Target, a DUF4286 family protein: MGKFLMVVTSSAREGRDADFNAWYDGTHLNEICALPGVTAGRRFDAIPVTPHPQPAPYLAIYEIEAEDPASVLAEMMRRSEAGEMSMSDAVDAENAKIWMYRQH

Starting design, an 82-residue minibinder: SLKAIKKHKKKIKKAYKKNLKKKLRMKAKAEAAGGEQKKLKKAHAAWYLQIFKAYMALLQEKLSSLKAAASGGGSSSSSSSS

Computed backbone of the complex, before any changes:
């Protein structure tokens, strides 16, 4: 078993932040936290206090305990393809980015 | 070992081909949809692509680890240029 963070940055389509956040908070966050190996998830907003541009306004951090973190992404893909993961038309999905970090 | 590296390379190629086929099918469904359904299906396909890219990156990291562990006994393929 290893410990990891899955870090997601995301944006809403112009003028759609309320719908995006309602979907993310009400449904999407829980669906990701239900993936086997995901033990916690929390959302954060960007604040303009650093000298480097943030990649997007919204950040989600998920704690993962798994033998292989790729298995979490594989299951997410399977659920998405099977229609078991919700989607919102408020998402600017092409601007979403995912990173994976291993605990040191 | 060379066997472990070759086996993992085959796994990566199979995963890439399988998921690319699924991604192309999702893209085709999105293009066939009209109006609001088109926006929703396009969002779904784009998000699937981001997950897929992250998944492939993790598989490549595992291949790199296997190559490092086999440095005393493995032979490397030449990298493609372009």
């Amino acid at each position: 078993m290893g410990k990891f963070l899955m870090v997601v940055t995301s944006s809403a389509r112009e003028g759609r932040d309320a719908d995006f956040n309602a979907w993310y908070d009400g449904t999407h966050l829980n669906e990701i936290c239900a993936l086997p190996g995901v033990t916690a998830g929390r959302r954060f907003d960007a604040i303009p206090v650093t000298p480097h541009p943030q990649p997007a306004p919204y950040l989600a951090i998920y704690e993962i305990e798994a033998e292989d973190p790729a298995s979490v992404l594989a299951e997410m893909m399977r659920r998405s393809e099977a229609g078991e993961m919700s989607m919102s038309d408020a998402v600017d999905a092409e601007n979403a980015k995912i990173w994976m970090y291993r605990q040191h | 070992s060379l066997k472990a590296i070759k086996k993992h390379k085959k796994k990566i190629k199979k995963a890439y081909k399988k998921n690319l086929k699924k991604k192309l099918r999702m893209k085709a469904k999105a293009e066939a949809a009209g109006g609001e359904q088109k926006k929703l299906k396009k969002a779904h396909a784009a998000w699937y692509l981001q997950i897929f890219k992250a998944y492939m990156a993790l598989l490549q990291e595992k291949l790199s680890s296997l190559k490092a562990a086999a440095s005393g006994g493995g032979s490397s393929s030449s990298s493609s240029s372009s």

The site on the target is largely hydrophobic. It combines a helical face (Pro69, Ala70, Leu73, Met76 and Met77) with strand residues Val8, Ile98 and Met100 and a loop carrying Met87. Its polar residues include Arg13, Ser80, Glu81 and Asp89. The binder meets this surface mainly through its second helix.

All structures and binding outcomes here are computed predictions, not measurements. Every change is made in the binder, and each design is built on and compared with the baseline, the best design so far.

## Design 1

How do leucine 40 to isoleucine and alanine 69 to valine together affect binding?

Prediction: Unfavourably; modelled binding suffers.

Binder Leu40 rests against target Met87, Ser88 and Asp89, while binder Ala69 has no steady contact. The variant cannot be placed reliably on the target. Isoleucine branches closer to the backbone and may fit the loop less well, but the two changes are not separated. The starting design remains the baseline.

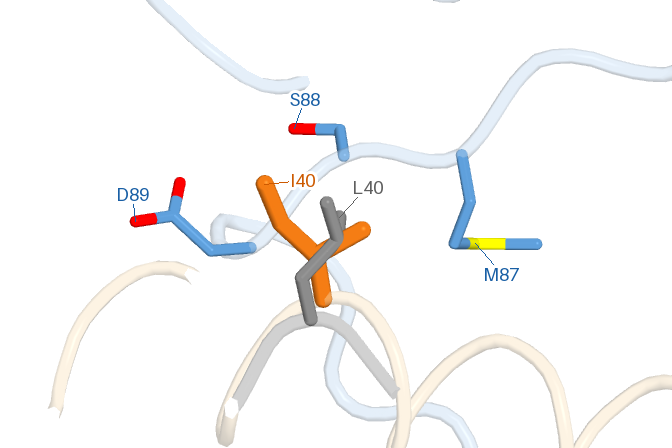
Leucine 40 to isoleucine, with the old side chain in gray, the new one in orange, and target Met87, Ser88 and Asp89 in blue. Each close-up shows one of several predicted models, with close polar atoms joined by dashes; the text counts only contacts that most of the models share.

## Design 2

Does isoleucine 51 to leucine disrupt association with the target?

Prediction: Yes, association is predicted to be severely disrupted.

Binder Ile51 sits mid-interface among target Leu73, Met76, Met77 and Ile98. Leucine keeps the size and hydrophobicity, yet no dependable bound arrangement emerges. This baseline may have little tolerance for a shift in shape here.

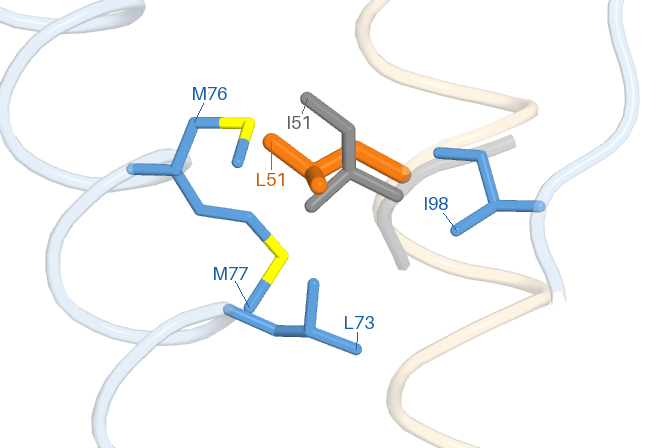
Isoleucine 51 to leucine, with target Leu73, Met76, Met77 and Ile98.

## Design 3

Which way does affinity move with leucine 58 to arginine?

Prediction: Computed affinity moves sharply downward.

Binder Leu58 covers target Pro69, Ala70, Leu73 and Met100 at one end of the interface. The variant's placement is uncertain, but a long, charged side chain probably suits this nonpolar patch poorly.

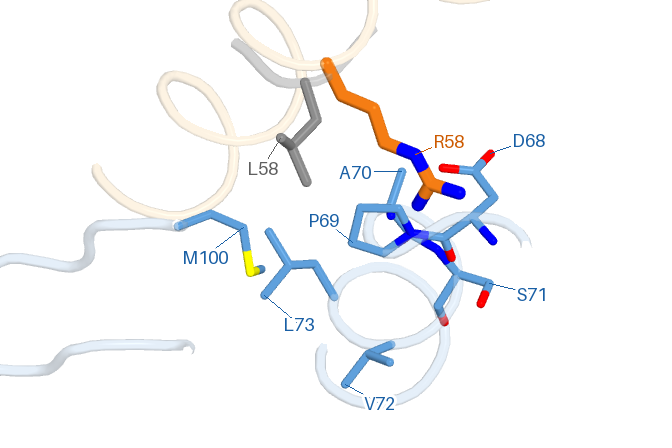
Leucine 58 to arginine, overlaid on the earlier design's pose, with target residues including Pro69, Ala70, Leu73 and Met100.

## Design 4

Consider phenylalanine 52 to tyrosine. Does it raise, lower or preserve binding?

Prediction: It lowers predicted binding.

Either ring lies against target Met77. Nearby, binder Asn19 gains a hydrogen bond to target Glu81, binder Lys22 stops packing against that glutamate, and binder Tyr48 reaches target Ser80. The added hydroxyl may be costly to shield from water, though the contacts do not clearly explain the decline.

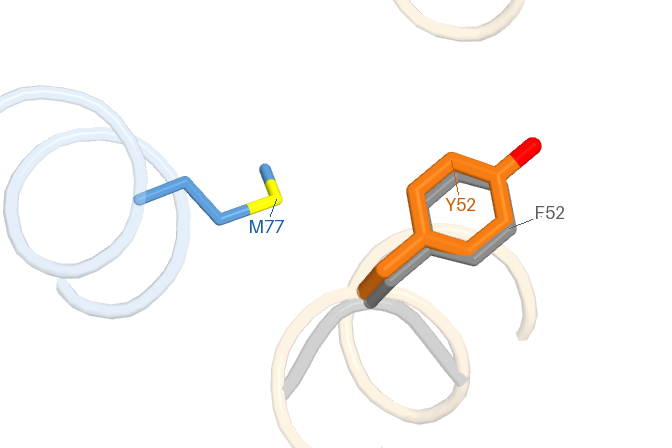
Phenylalanine 52 to tyrosine, with target Met77.

## Design 5

Would you expect isoleucine 51 to glutamate to destabilise the complex?

Prediction: Yes, the complex is expected to be greatly destabilised.

A carboxylate replaces the hydrocarbon that touches target Leu73, Met76, Met77 and Ile98, and the model finds no convincing way to seat the binder. The likely reason is the cost of burying a charge among nonpolar side chains.

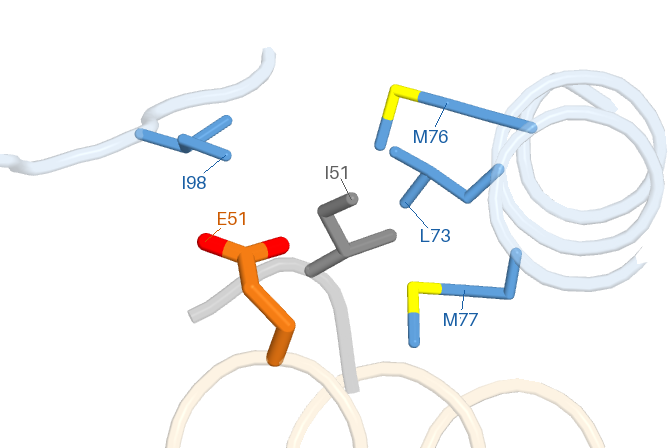
Isoleucine 51 to glutamate, with target Leu73, Met76, Met77 and Ile98.

## Design 6

What is the effect on binding of histidine 44 to asparagine with tyrosine 48 to phenylalanine?

Prediction: Very unfavourable; modelled binding suffers badly.

Binder His44 hydrogen-bonds to the backbone of target Ser80 and touches target Met87, while binder Tyr48 lies against target Met77 and Glu81. Asparagine has a shorter reach and phenylalanine lacks the hydroxyl. With both changed and no trustworthy complex to inspect, this design cannot apportion the blame.

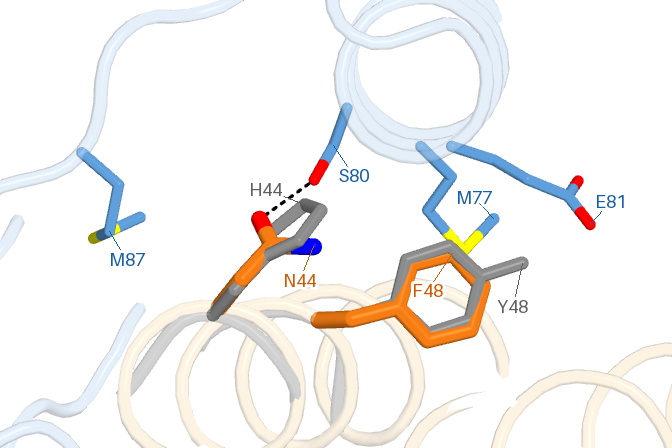
Histidine 44 to asparagine and tyrosine 48 to phenylalanine, with target Met77, Ser80, Glu81 and Met87.

## Design 7

Does isoleucine 51 to methionine disrupt association?

Prediction: Yes, computed association is heavily disrupted.

Methionine is nonpolar, like the target cluster around Leu73 and Met76, but longer and more flexible than isoleucine. The binder's position becomes uncertain, suggesting that hydrophobicity alone is not enough here on this baseline.

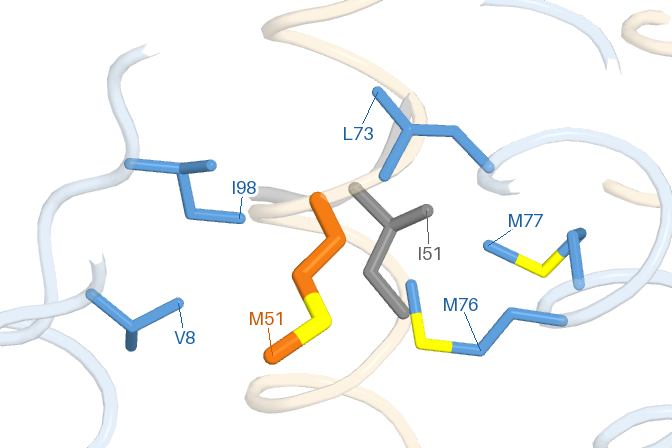
Isoleucine 51 to methionine, with target Val8, Leu73, Met76, Met77 and Ile98.

## Design 8

Which way does affinity move with histidine 8 to glutamine and histidine 44 to asparagine?

Prediction: Predicted affinity falls steeply.

Binder His8, in the first helix, makes no lasting contact, whereas binder His44 engages target Ser80 and Met87. No reliable complex results. Asparagine 44 is shared with Design 6, which casts suspicion on it, although neither design tests it alone.

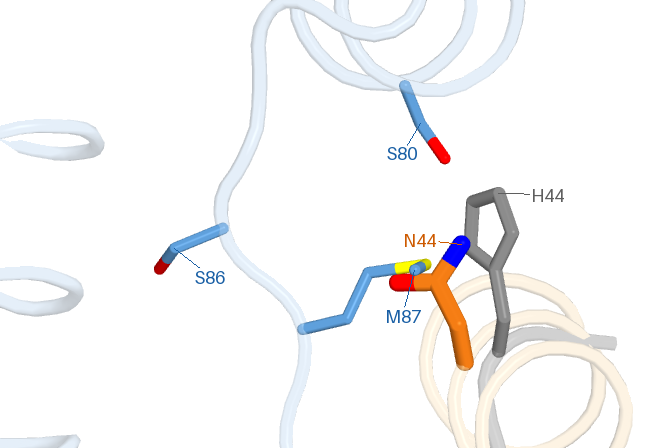
Histidine 44 to asparagine, with target Ser80, Ser86 and Met87.

## Design 9

Consider leucine 40 to glutamine. Does it raise, lower or preserve binding?

Prediction: It greatly lowers modelled binding.

A polar amide replaces the leucine lying along target Met87, Ser88 and Asp89, and the binder no longer has a well-defined placement. The starting design, still the baseline, appears to depend on that packing against the loop.

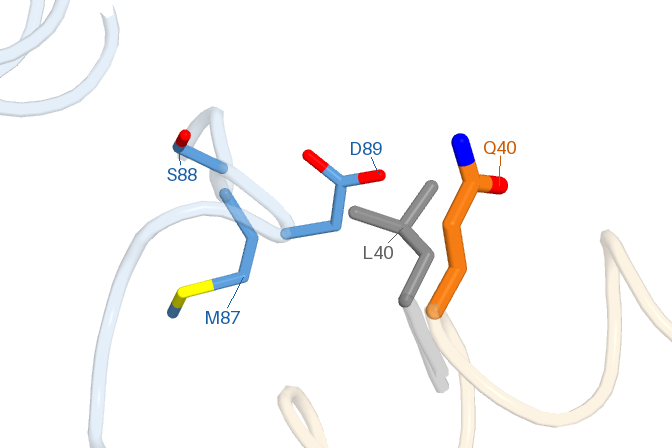
Leucine 40 to glutamine, with target Met87, Ser88 and Asp89.

## Design 10

Would you expect alanine 54 to valine to destabilise the complex?

Prediction: No, the complex is expected to be greatly stabilised.

Binder Ala54 touches only target Ile98. Valine keeps that contact and also reaches target Leu73 and Met100, probably filling a hydrophobic gap between the target's helix and strand. Elsewhere, binder Asn19 meets target Met77, and binder Gln50 leaves target Ala96. This design becomes the baseline, carrying Val54 forward.

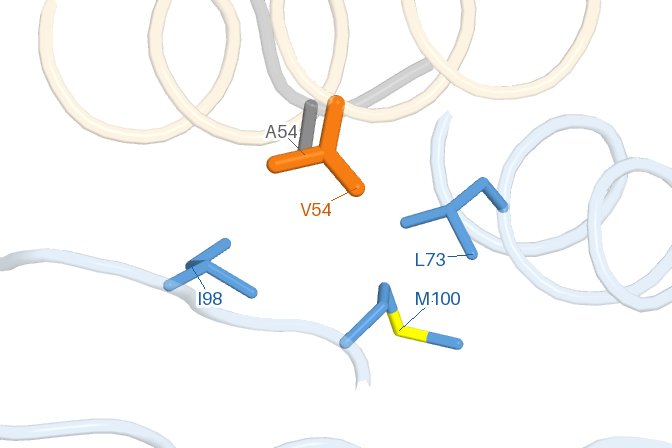
Alanine 54 to valine, with target Leu73, Ile98 and Met100.

## Design 11

How do glutamine 50 to glutamate and leucine 58 to glutamine together affect binding?

Prediction: Very unfavourably; computed binding is much weaker.

Binder Glu50 keeps glutamine's contact with target Ile98, hydrogen-bonds to its backbone and adds target Ala96 and Lys97. Binder Gln58 hydrogen-bonds to the backbone of target Ala70 but gives up target Pro69, Leu73 and Met100. Lost hydrophobic packing plausibly outweighs the new bonds, though neither change is isolated. Both are discarded.

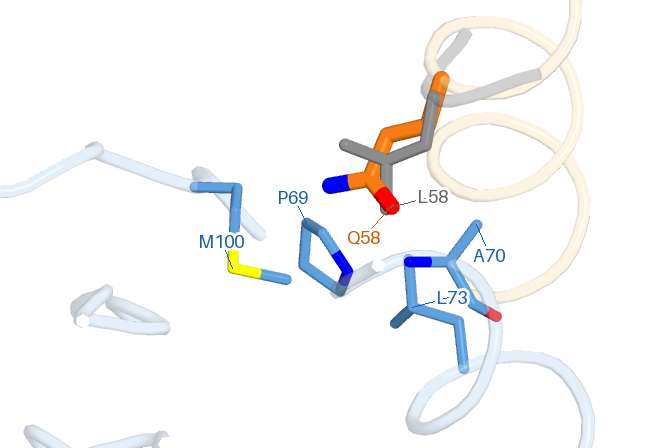
Leucine 58 to glutamine, with target Pro69, Ala70, Leu73 and Met100.

## Design 12

Do lysine 23 to tyrosine and isoleucine 51 to leucine disrupt association?

Prediction: No, association is predicted to improve.

Binder position 23, in the first helix, has no steady contact before or after. Binder Leu51 touches target Leu73, Met76 and Met77, just as isoleucine does in the baseline. The contacts do not explain the gain, and neither change can take sole credit. The contrast with Design 2 suggests that Val54, Tyr23 or both make leucine acceptable. Both changes join Val54 in the new baseline.

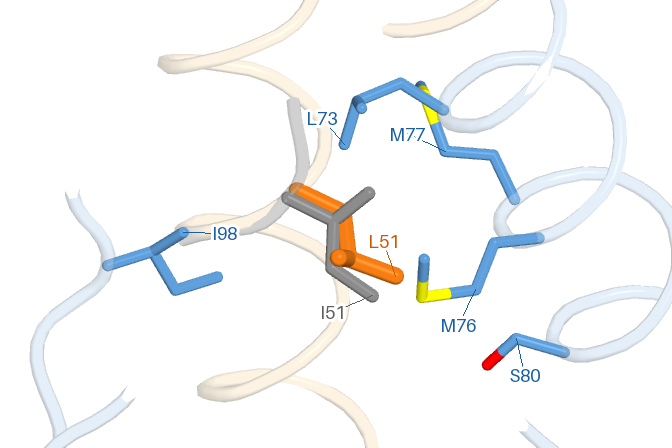
Isoleucine 51 to leucine, with target Leu73, Met76, Met77, Ser80 and Ile98.

## Design 13

Which way does affinity move with histidine 44 to tyrosine and leucine 58 to tyrosine?

Prediction: Modelled affinity moves far downward.

Binder Tyr44 trades histidine's hydrogen bonding with target Ser80 for a bond to the backbone of target Met85. Binder Tyr58 hydrogen-bonds to target Asp68 but loses target Leu73 and Met100, which also lose contact with binder Leu51 and Val54, respectively. The larger rings may loosen the central packing, though their individual effects are unknown. Neither is kept.

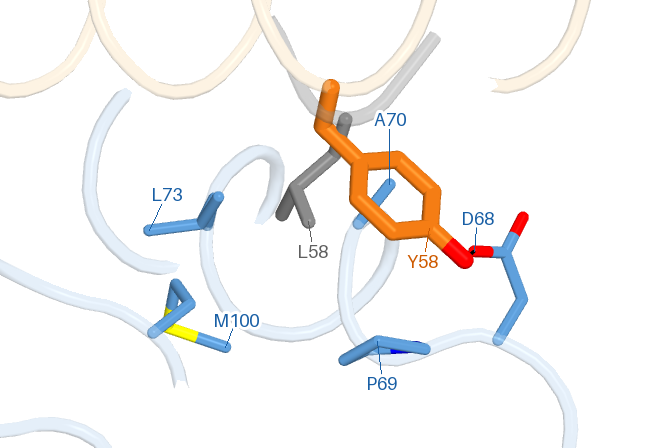
Leucine 58 to tyrosine, with target Asp68, Pro69, Ala70, Leu73 and Met100.

## Design 14

Consider leucine 40 to threonine. Does it raise, lower or preserve binding?

Prediction: It roughly preserves predicted binding.

The smaller threonine holds target Met87 but releases Ser88 and Asp89 in the same loop, while binder Glu61 gains a salt bridge to target Arg102. Compared with the starting design, this baseline may rely less on the loop, or threonine may simply fit better than the earlier replacements. The baseline keeps Leu40.

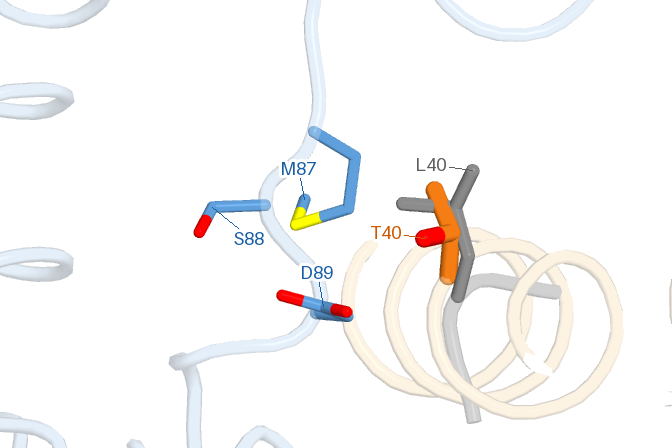
Leucine 40 to threonine, with target Met87, Ser88 and Asp89.

## Design 15

Would you expect leucine 58 to phenylalanine to destabilise the complex?

Prediction: Yes, the modelled complex is destabilised.

Like leucine, phenylalanine touches target Pro69, Ala70, Leu73 and Met100. However, binder Leu51 loses target Leu73 and binder Val54 loses target Met100, as in Design 13. The ring has suitable chemistry, but its bulk probably holds its neighbours away from the surface.

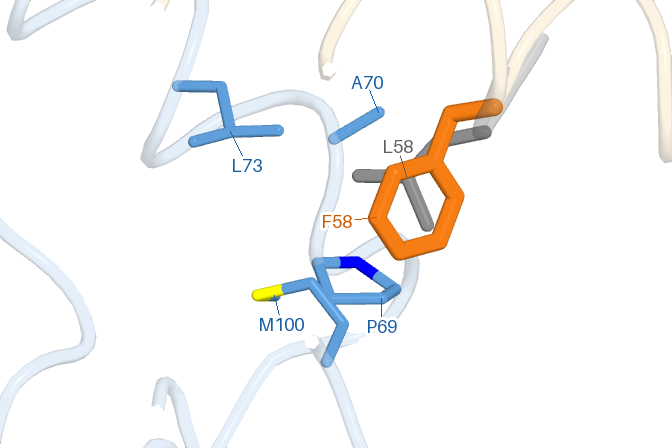
Leucine 58 to phenylalanine, with target Pro69, Ala70, Leu73 and Met100.

## Design 16

What is the effect of histidine 44 to glutamine on binding?

Prediction: Neutral; computed binding is essentially unaltered.

Glutamine rests against target Met87 and drops histidine's hydrogen bonding to target Ser80. Binder Arg25 loses its salt bridge to target Glu81, while binder Glu61 gains one to target Arg102. The hydrogen bonds seem dispensable on this baseline, but with no improvement, His44 stays.

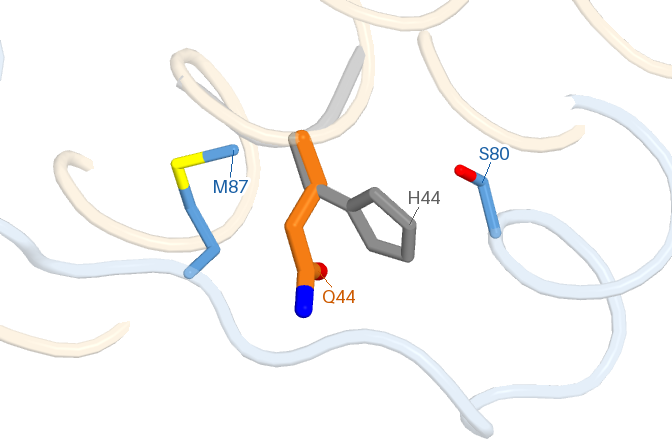
Histidine 44 to glutamine, with target Ser80 and Met87.

## Design 17

Do lysine 39 to arginine and tyrosine 48 to phenylalanine disrupt association?

Prediction: No, predicted association is about the same.

Binder Lys39 only grazes target Arg13 and Asp89. Arginine packs against both, but bringing like charges together may offset any benefit. Binder Phe48 retains tyrosine's contact with target Met77, suggesting that the ring matters more than the hydroxyl here. Neither change is carried forward.

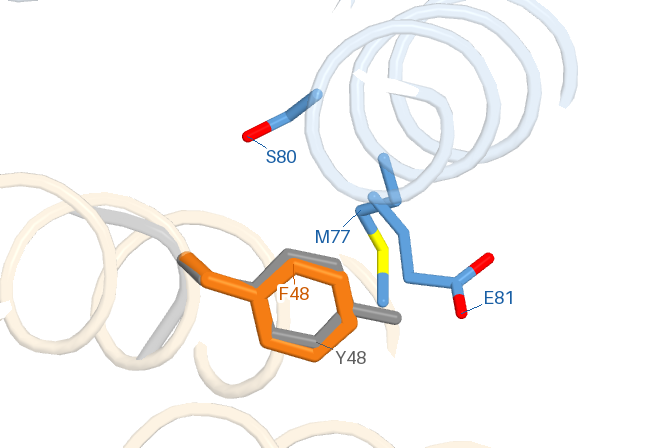
Tyrosine 48 to phenylalanine, with target Met77, Ser80 and Glu81.

## Design 18

Which way does affinity move with histidine 44 to asparagine and leucine 51 to methionine?

Prediction: Hardly anywhere; expected affinity stays put.

Binder Asn44 still hydrogen-bonds to target Ser80, though no longer to its backbone, and binder Met51 retains target Leu73, Met76 and Met77. Binder Val54 loses target Met100, while binder Met26 and Tyr48 gain target Glu81. Both changes feature in large predicted losses on the starting design, so the improved interface appears more forgiving. The baseline is unchanged.

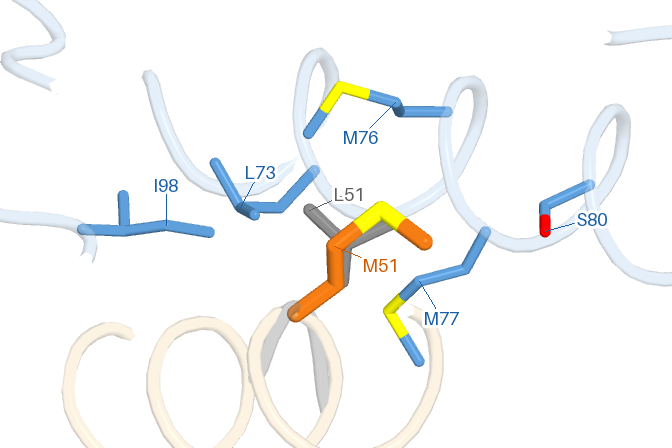
Leucine 51 to methionine, with target Leu73, Met76, Met77, Ser80 and Ile98.

## What the predictions favour

The best overall is Design 12, which combines lysine 23 to tyrosine, isoleucine 51 to leucine and alanine 54 to valine. Its interface is modelled with confidence, and its predicted binding is far better than the starting design's.

Final sequence: SLKAIKKHKKKIKKAYKKNLKKYLRMKAKAEAAGGEQKKLKKAHAAWYLQLFKVYMALLQEKLSSLKAAASGGGSSSSSSSS

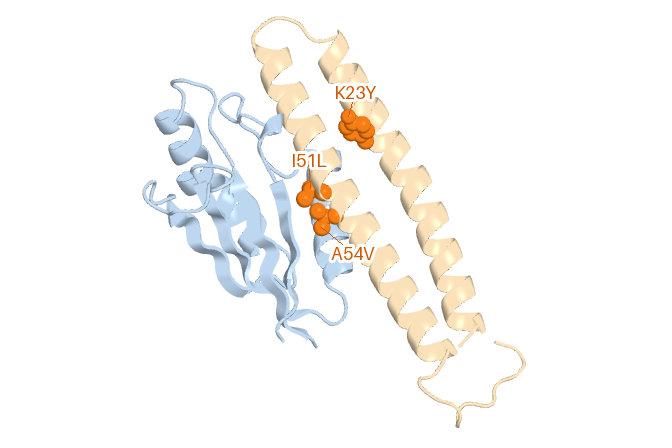
The whole final complex, with the target in pale blue, the binder in pale orange and side chains that differ from the start as orange spheres.

The predictions favour a helix with a closely fitted hydrophobic face. Binder positions 51, 54, 55 and 58 gather around target Leu73. Valine at 54, which also reaches target Ile98 and Met100, gives the clearest gain. Leucine at 58 does better than the charged, polar and aromatic alternatives tried, some of them in paired changes. Position 51 favours a nonpolar side chain, with leucine and methionine tolerated only in the improved designs.

Binder Trp47 covers target Val8, Met87 and Ile98, although neither it nor binder Tyr55 is tested by a change. Aromatic rings at binder positions 48 and 52 meet target Met77, with phenylalanine preferred to tyrosine at 52. In the improved binder, position 40 accepts leucine or threonine against target Met87, and position 44 accepts histidine, glutamine or asparagine.

The predictions argue against charge at binder positions 51 and 58, bulky rings at 58, and trading hydrophobic packing for hydrogen bonds. They favour filling out the central packing first, since even conservative changes can be costly without it.